# A two-helix minibinder against a Verticillium DUF952 protein

A lysine on a loop marks one edge of our site. Beside it lies a largely nonpolar patch of helix, flanked elsewhere by an arginine and a glutamate. The target is a DUF952 domain-containing protein from Verticillium longisporum, and the binder is a 75-residue miniprotein.

Here is the target: MSIADIPSPLPTYLYKIIPSAPPATLPQEWPLSDLDRKDGYIHLSTARQAPVTAGLFFKEHQSLWVLKLRLASFAAGNLRWEAAGSDVYPHLYGQNFGAAEIVDARELRRGEAQVWGMALEGEVWLE

And here is the starting binder: QSLEEQLEQLMNQYMELDNQRYNLRRKLKQYRQAKDDKKAAKAQKQLDQVREQIIAVDAQIDPKMALIAAEEASQ

The two are predicted to dock like this:
């Protein structure tokens, strides 16, 4: 029942999971997902959280892409750490992200019967 | 208890088990670096058990998500 604390120190990178490959030329503003638009903020994950998010919300995907974003590139005060379930998640308010914030992108894969969280154990690209 | 409440409880269990898996993997690394074979073997056994529990909870989540989606589409 206790909520996890905000990471200290803050991570260098945050992650956005997307279901398909990004375009070769990254847009200045990434299109909002339906959920991001509905909630009024962009849902992001830490390296620790990305496998959990994939496991809960991308169960039908055996392949997905992850965008690596530099936390320090966000405007001061726009990144808020808010409770969601038993954890604290980074939510981005008041701005989008795009080519200026994305430092890398990678396709991640799992086997048909694997749970995403365990398939991504030891993935060093998630730092 | 509603399907939505059952799903929320399962998702919370999944998140808690995943946190346990993460912490056990970190402890296992520490014990192996210290060459503490007894603690490493215990942590490995606990990690195997947690992984099995994650698989079981994950399997329960799938059909409940499908039922909720079907109900929402029909309403």
């Amino acid at each position: 029942m206790s909520i996890a604390d905000i990471p200290s120190p803050l991570p260098t990178y945050l992650y956005k999971i997307i279901p398909s490959a990004p375009p070769a030329t990254l847009p200045q503003e990434w299109p909002l997902s339906d959920l991001d638009r509905k909630d009024g903020y962009i849902h992001l994950s830490t390296a620790r959280q990305a496998p959990v998010t994939a496991g809960l919300f991308f169960k039908e995907h055996q392949s997905l892409w992850v965008l690596k974003l530099r936390l320090a590139s966000f405007a001061a005060g726009n990144l808020r750490w808010e409770a969601a379930g038993s954890d604290v998640y980074p939510h981005l308010y008041g701005q989008n992200f795009g080519a200026a914030e994305i430092v890398d992108a990678r396709e991640l894969r799992r086997g048909e019967a694997q749970v995403w969280g365990m398939a991504l154990e030891g993935e060093v690209w998630l730092e | 208890q509603s399907l939505e409440e059952q799903l929320e409880q399962l998702m919370n269990q999944y998140m808690e088990l995943d946190n346990q898996r993460y912490n056990l993997r970190r402890k296992l690394k520490q014990y192996r670096q210290a060459k503490d074979d007894k603690k490493a073997a215990k942590a490995q056994k606990q990690l195997d058990q947690v992984r099995e529990q994650i698989i079981a909870v994950d399997a329960q989540i799938d059909p409940k998500m499908a039922l909720i989606a079907a109900e929402e589409a029909s309403q």

Every structure and binding outcome here is a computer prediction, with nothing measured at the bench.

At the outset, binder helix 1 lies across the target's Arg48, Val52, Gly55 and Leu56 and reaches Glu121. Helix 2 meets that lysine, Lys59, along with Val115, Met118 and Glu121. We make each new design from the best so far, which we call the working design.

## The Lys59 loop and the neighboring helix

We begin with p.Asp58Glu, which is predicted to leave the binder far less able to bind the target. Asp58, on binder helix 2, forms a salt bridge with the target's Lys59 and rests against Val115. With glutamate, the model cannot place the binder reliably. The charge is unchanged, so the extra methylene probably carries the carboxylate beyond a snug position. We keep aspartate.

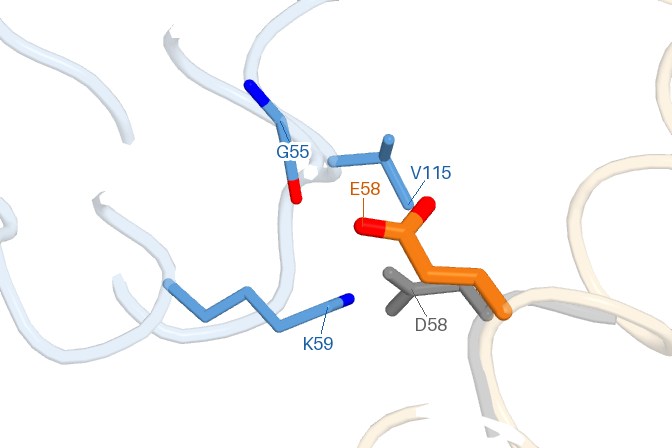
Here p.Asp58Glu is laid onto the earlier design's pose near Gly55, Lys59 and Val115, with the old side chain gray, the new one orange and target residues blue. Each close-up shows one of several predicted models, with close polar atoms joined by dashes; the discussion ignores those that don't recur across predictions.

Placed in the working design, p.Met11Lys/p.Asp58Asn shifts predicted binding unfavorably. Met11, on helix 1, normally lies against the target's Leu56 and Phe57. One mutation brings a charge to that greasy surface, the other removes a charge facing Lys59, and no dependable pose emerges. Either could be responsible, and we keep neither.

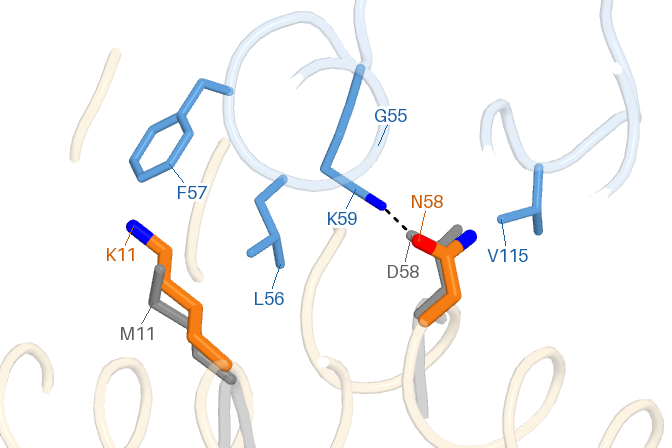
The p.Met11Lys/p.Asp58Asn pair is shown with target Leu56, Phe57 and Lys59.

In the p.Asp18Glu variant, predicted recognition of the target is better. Both acids touch the target's Val52 from helix 1, and the new contacts appear elsewhere: binder Arg21 hydrogen-bonds to the backbone of Gly117, and binder Ile54 settles against Met118. Perhaps the longer side chain adjusts how its neighbors sit. This becomes the working design.

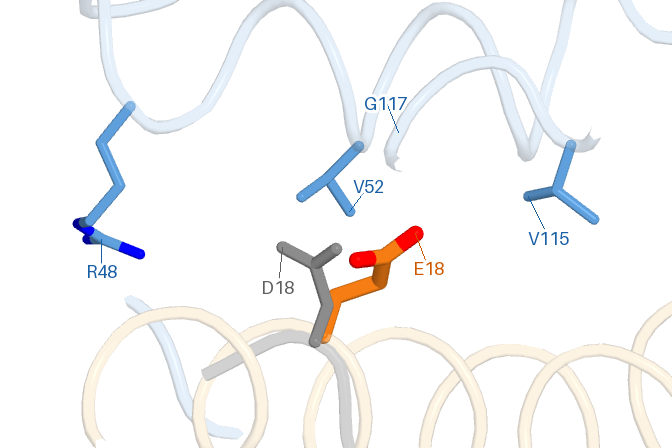
Target Arg48, Val52, Val115 and Gly117 surround p.Asp18Glu.

With p.Tyr14Thr/p.Arg21Trp, modelled binding suffers badly. Binder Tyr14 spreads its ring over the target's Val52, Gly55, Leu56 and Val115, while Arg21 links to Gly117 and pairs with Glu121. Threonine is too small to cover that patch, and tryptophan cannot make the salt bridge. The pose becomes uncertain, we cannot divide the blame, and we discard the pair.

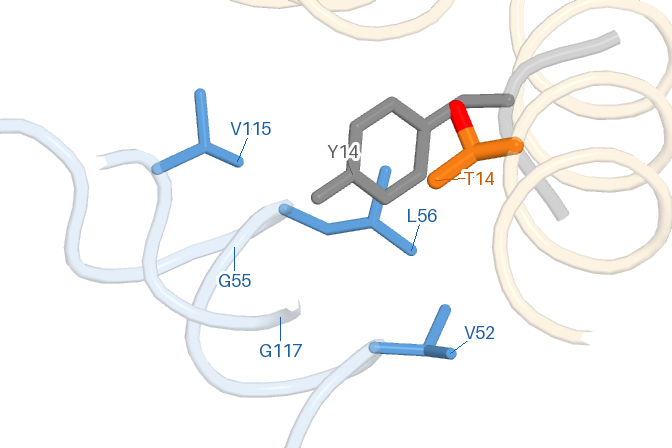
The p.Tyr14Thr mutation appears beside target Val52, Gly55, Leu56 and Val115.

Compared with the working design, p.Asp58Glu/p.Asp62Glu is predicted to reduce affinity sharply. Both binder aspartates pair with the target's Lys59, and lengthening them leaves no trustworthy pose. The mutation at 58 was already damaging alone, so we learn little about 62. Both stay aspartate.

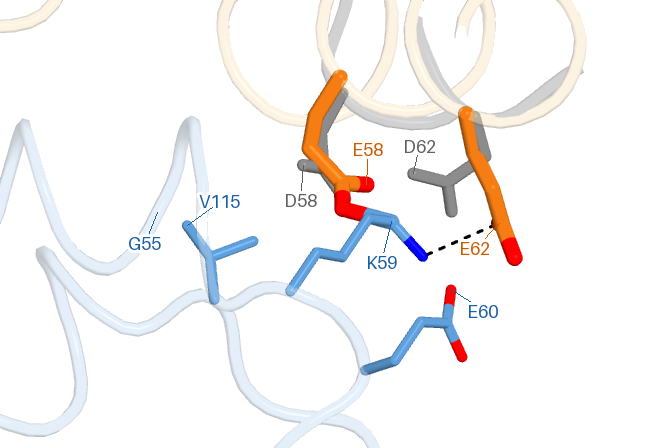
The p.Asp58Glu/p.Asp62Glu pair is drawn with target Lys59, Glu60 and Val115.

Next we build p.Tyr14Arg, which is expected to be much the weaker binder. Again the model finds no convincing placement, and this time position 14 is isolated. Glycine has no side chain, so the target's Gly55 leaves room for a flat ring among the surrounding nonpolar groups. A flexible, charged arginine presumably fills that space poorly. Tyrosine stays.

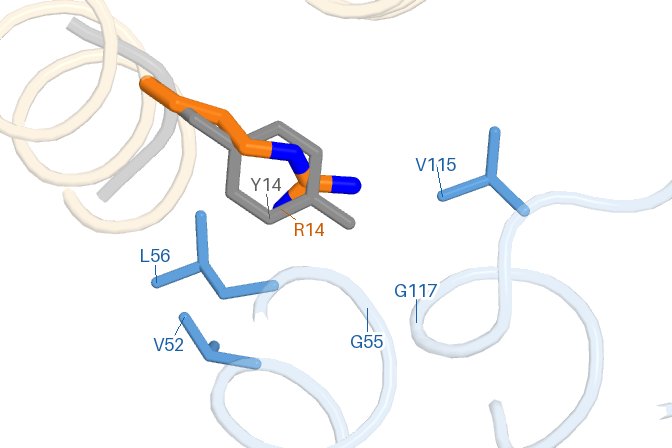
Here p.Tyr14Arg is laid onto the earlier design's pose by target Val52, Gly55, Leu56 and Val115.

## Around Leu56 and Met118

The p.Met11Ile variant is thought to leave the binder about as able to bind as before. The shorter, branched isoleucine keeps the target's Leu56 but no longer reaches Phe57, which suggests that the Phe57 contact is dispensable. A tie leaves the working design unchanged.

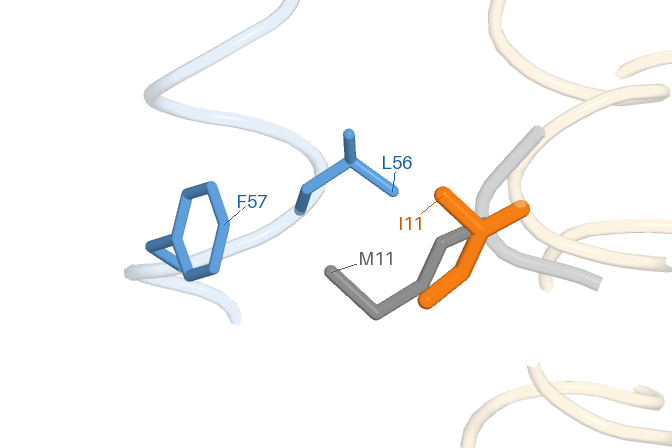
Target Leu56 and Phe57 are shown next to p.Met11Ile.

On helix 2, p.Ile55Met leaves predicted binding where it was. Isoleucine sits against the target's Met118, whereas methionine only grazes it. Close packing here seems to matter little, and we retain isoleucine.

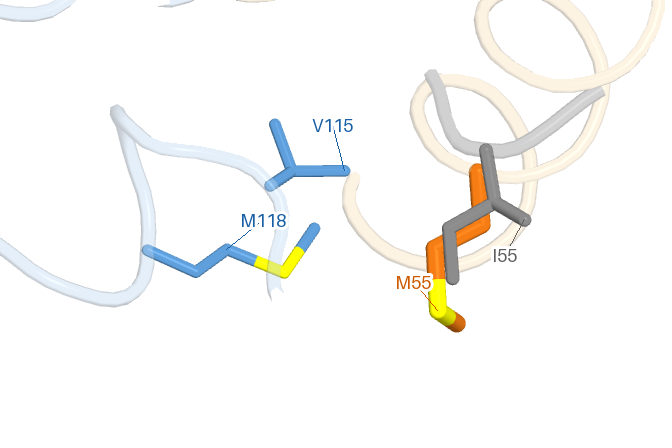
The p.Ile55Met mutation is drawn with target Val115 and Met118.

In the p.Arg51Ala variant, modelled recognition is intact. Binder Arg51 leans on the target's Met118 and forms a salt bridge with Glu121; alanine gives up the bridge and hardly reaches Met118. Binder Arg21 also pairs with Glu121, so Arg51 may be redundant. With nothing gained, we keep it.

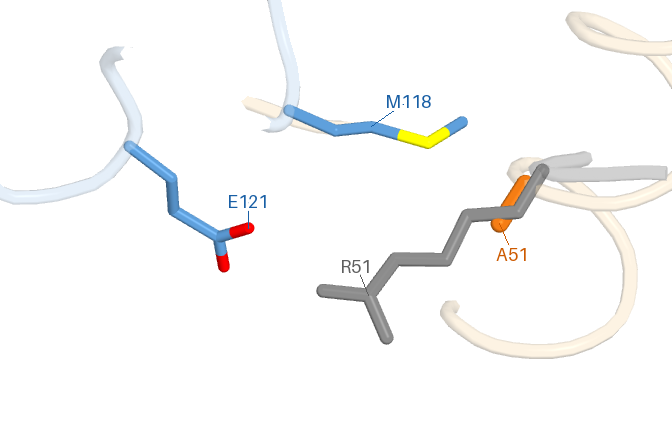
Target Met118 and Glu121 accompany p.Arg51Ala.

## Along the first helix

As for p.Glu18Asp/p.Tyr22Val, predicted binding suffers greatly. Aspartate still touches the target's Val52, but the Arg21 bond to Gly117 and the Ile54 contact with Met118, which arrived with glutamate, disappear. Meanwhile valine loses the hold that binder Tyr22 had on the target's Arg48. The reversion probably explains part of the drop, and the short valine may add to it. We keep neither.

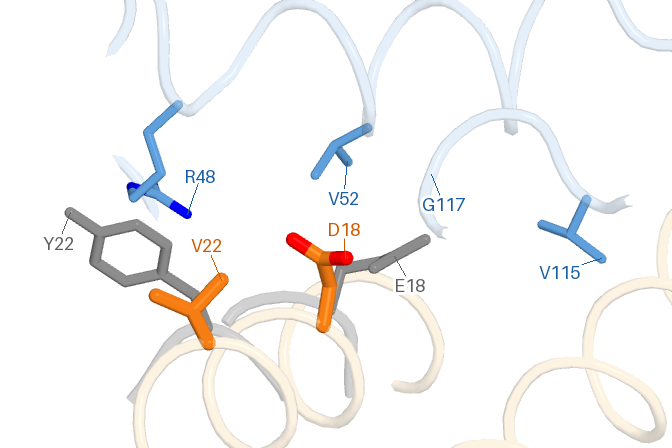
The p.Glu18Asp/p.Tyr22Val pair is shown with target Arg48, Val52 and Gly117.

Against the working design, p.Met11Gln/p.Arg32Gln is predicted to enhance affinity. Glutamine at 11 keeps the target's Leu56 and lets go of Phe57, much as isoleucine did. Binder position 32 has no lasting contact with the target before or after. The contacts do not explain the gain, and we cannot credit either mutation alone. Both enter the working design.

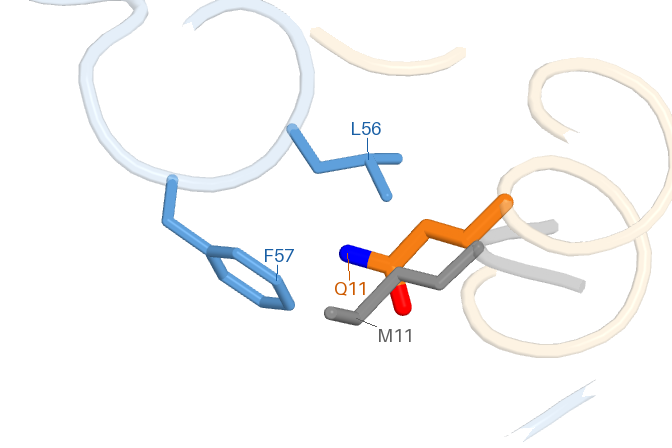
The p.Met11Gln mutation appears with target Leu56 and Phe57.

We then build p.Arg21Trp/p.Ile55Leu, and it is the weaker binder in the prediction. Tryptophan lies against the target's Met118 but gives up the Gly117 hydrogen bond and the Glu121 salt bridge. Leucine leaves Met118 and just brushes Val115. Binder Tyr14 also loses Val115, and Arg51 loses its bridge to Glu121. Since position 55 tolerated methionine, tryptophan is the likelier cause, though it is not isolated. We set both aside.

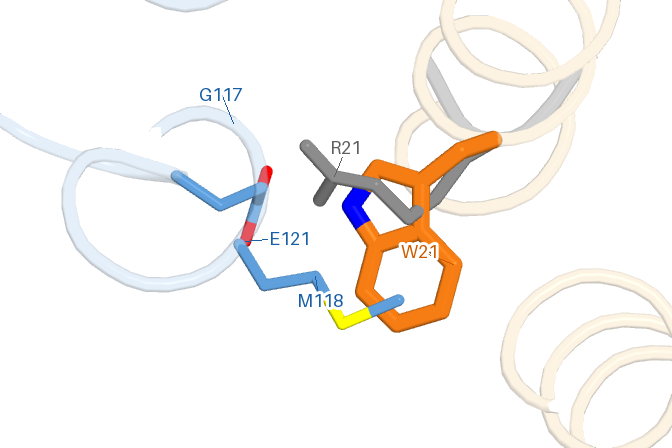
Target Gly117, Met118 and Glu121 are drawn around p.Arg21Trp.

The p.Asn12Val variant is expected to bind about as well as the working design. Binder Asn12 touches the target's N-terminal Met1, and valine finds no regular partner. That contact with a chain end apparently contributes little. Asparagine remains.

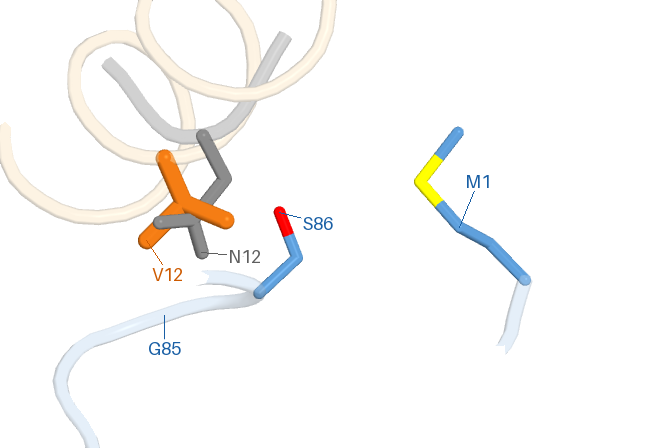
The p.Asn12Val mutation is shown with target Met1, Gly85 and Ser86.

Introducing p.Tyr14Trp/p.Arg25Lys shifts predicted binding very unfavorably, and the model no longer settles on a pose. Binder Arg25 pairs with the target's Glu121, which lysine could in principle do too. Suspicion therefore falls on tryptophan, which is aromatic but may be too bulky for the space over Gly55. That is an inference from a double mutant, and neither change is kept.

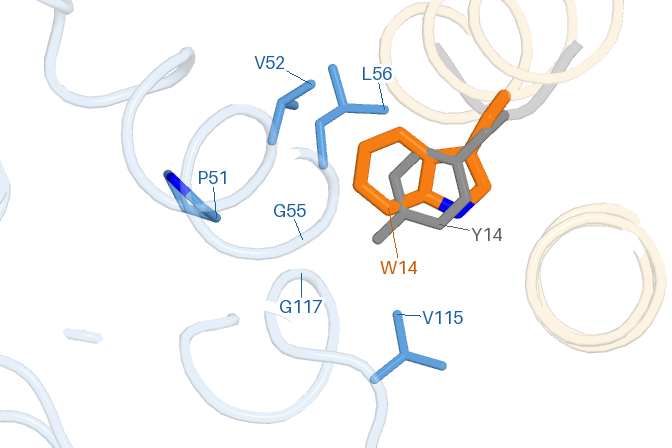
Target Val52, Gly55, Leu56 and Val115 frame p.Tyr14Trp.

## The rim of the interface

In the p.Arg25Lys/p.Met65Arg variant, predicted recognition is poorer. Lysine preserves both the packing and the salt bridge with the target's Glu121. On helix 2, Met65 lay against the target's Lys59, while arginine instead hydrogen-bonds to the backbone of Leu56. Lost packing together with a positive charge near Lys59 may outweigh that bond, although the pair does not prove it. We drop both.

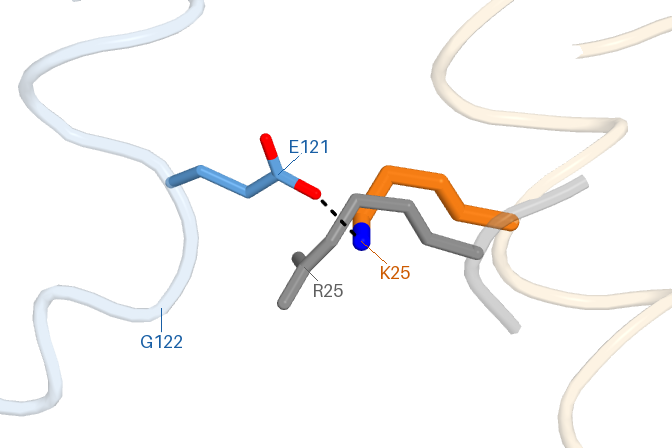
The p.Arg25Lys mutation is drawn with target Glu121 and Gly122.

With p.Ser2Thr, computed binding is essentially unaffected. This position lies in the loop at the binder's N-terminus, where neither side chain engages the target steadily, so an added methyl group has little to act on. Serine stays.

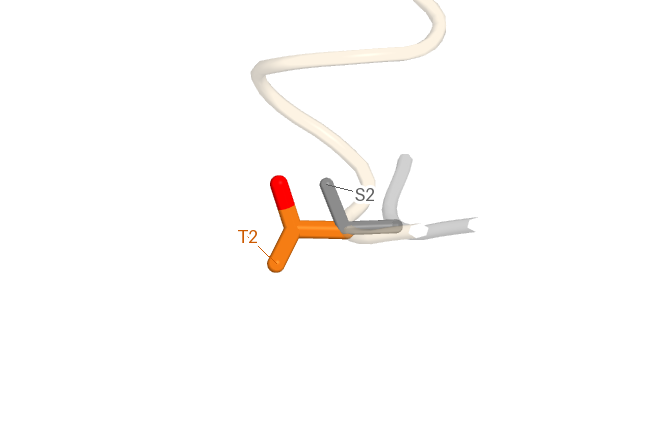
The p.Ser2Thr mutation is shown with no target residue close enough to draw.

Compared with the working design, p.Met65Glu is predicted to preserve affinity. Glutamate trades methionine's packing on the target's Lys59 for glancing contact with Leu56 and Lys59, and no salt bridge appears. So this packing can loosen without evident cost, which fits the idea that arginine's charge was unwelcome. We keep methionine.

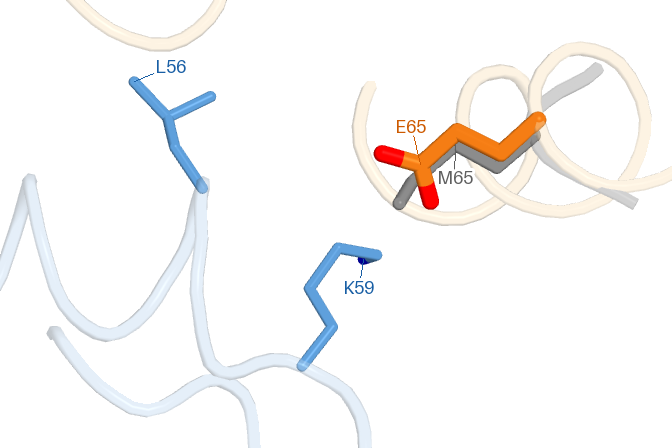
Target Leu56 and Lys59 are shown beside p.Met65Glu.

Now we build p.Tyr22Ile/p.Asn23Asp, which is predicted to be the stronger binder. Isoleucine, one carbon larger than the valine we saw earlier, keeps the contact with the target's Arg48, and binder Arg21 now packs against Glu121. Position 23 makes no persistent target contact either way, though its new negative charge might complement Arg48 from a distance. We cannot separate the effects, and both mutations join the working design.

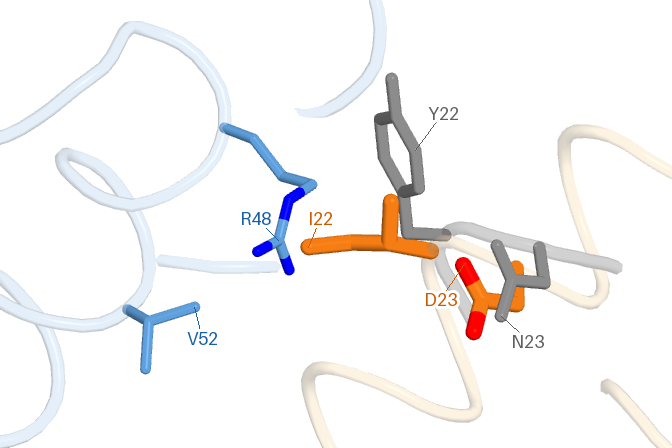
The p.Tyr22Ile/p.Asn23Asp pair appears with target Arg48 and Val52.

The p.Arg25Ala variant is thought to leave the binder just about as able to bind. Alanine loses the salt bridge and scarcely touches the target's Glu121, and Arg21 stops packing on that residue too. Like Arg51, Arg25 seems individually expendable, perhaps because other arginines serve the same glutamate. The working design stands.

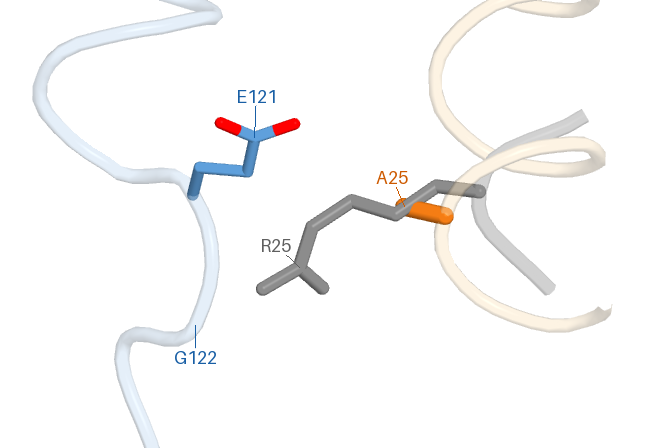
Target Glu121 and Gly122 are drawn next to p.Arg25Ala.

## The whole interface

The best design overall carries p.Met11Gln/p.Asp18Glu/p.Tyr22Ile/p.Asn23Asp/p.Arg32Gln. It is predicted to bind far better than the starting design, and its interface is modelled with confidence.

Here is its sequence: QSLEEQLEQLQNQYMELENQRIDLRRKLKQYQQAKDDKKAAKAQKQLDQVREQIIAVDAQIDPKMALIAAEEASQ

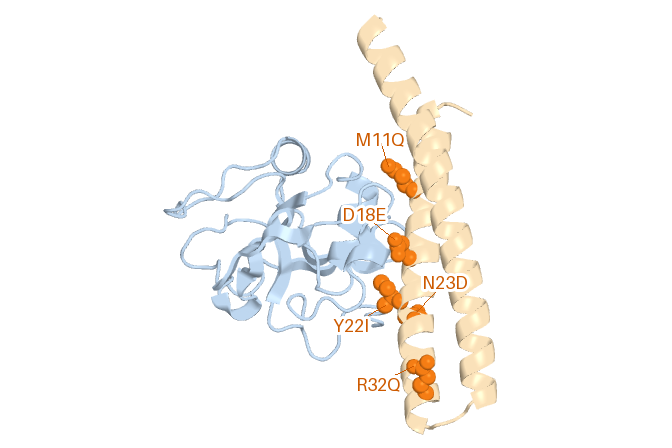
The final complex shows the target in pale blue and the binder in pale orange, with side chains that differ from the start as orange spheres.

So what does this target want? The predictions favor tyrosine at binder position 14, covering the target's Gly55, Leu56 and Val115, and a short aspartate at 58, paired with Lys59. Asp62 shares that lysine but was never changed alone. They favor glutamate over aspartate at 18, against Val52, and apparently arginine at 21, reaching Gly117 and Glu121. At 22, they favor a side chain large enough to meet Arg48, with isoleucine succeeding alongside Asp23.

There is more freedom at 11, where methionine, isoleucine and glutamine all reach Leu56, and positions 12, 25, 51, 55 and 65 each tolerate a substitution. The predictions argue most clearly against lengthening Asp58 or putting arginine at 14. On the weaker evidence of paired mutations, they also discourage threonine or tryptophan at 14, tryptophan at 21, valine at 22, and a positive charge at 65 beside the target's Lys59.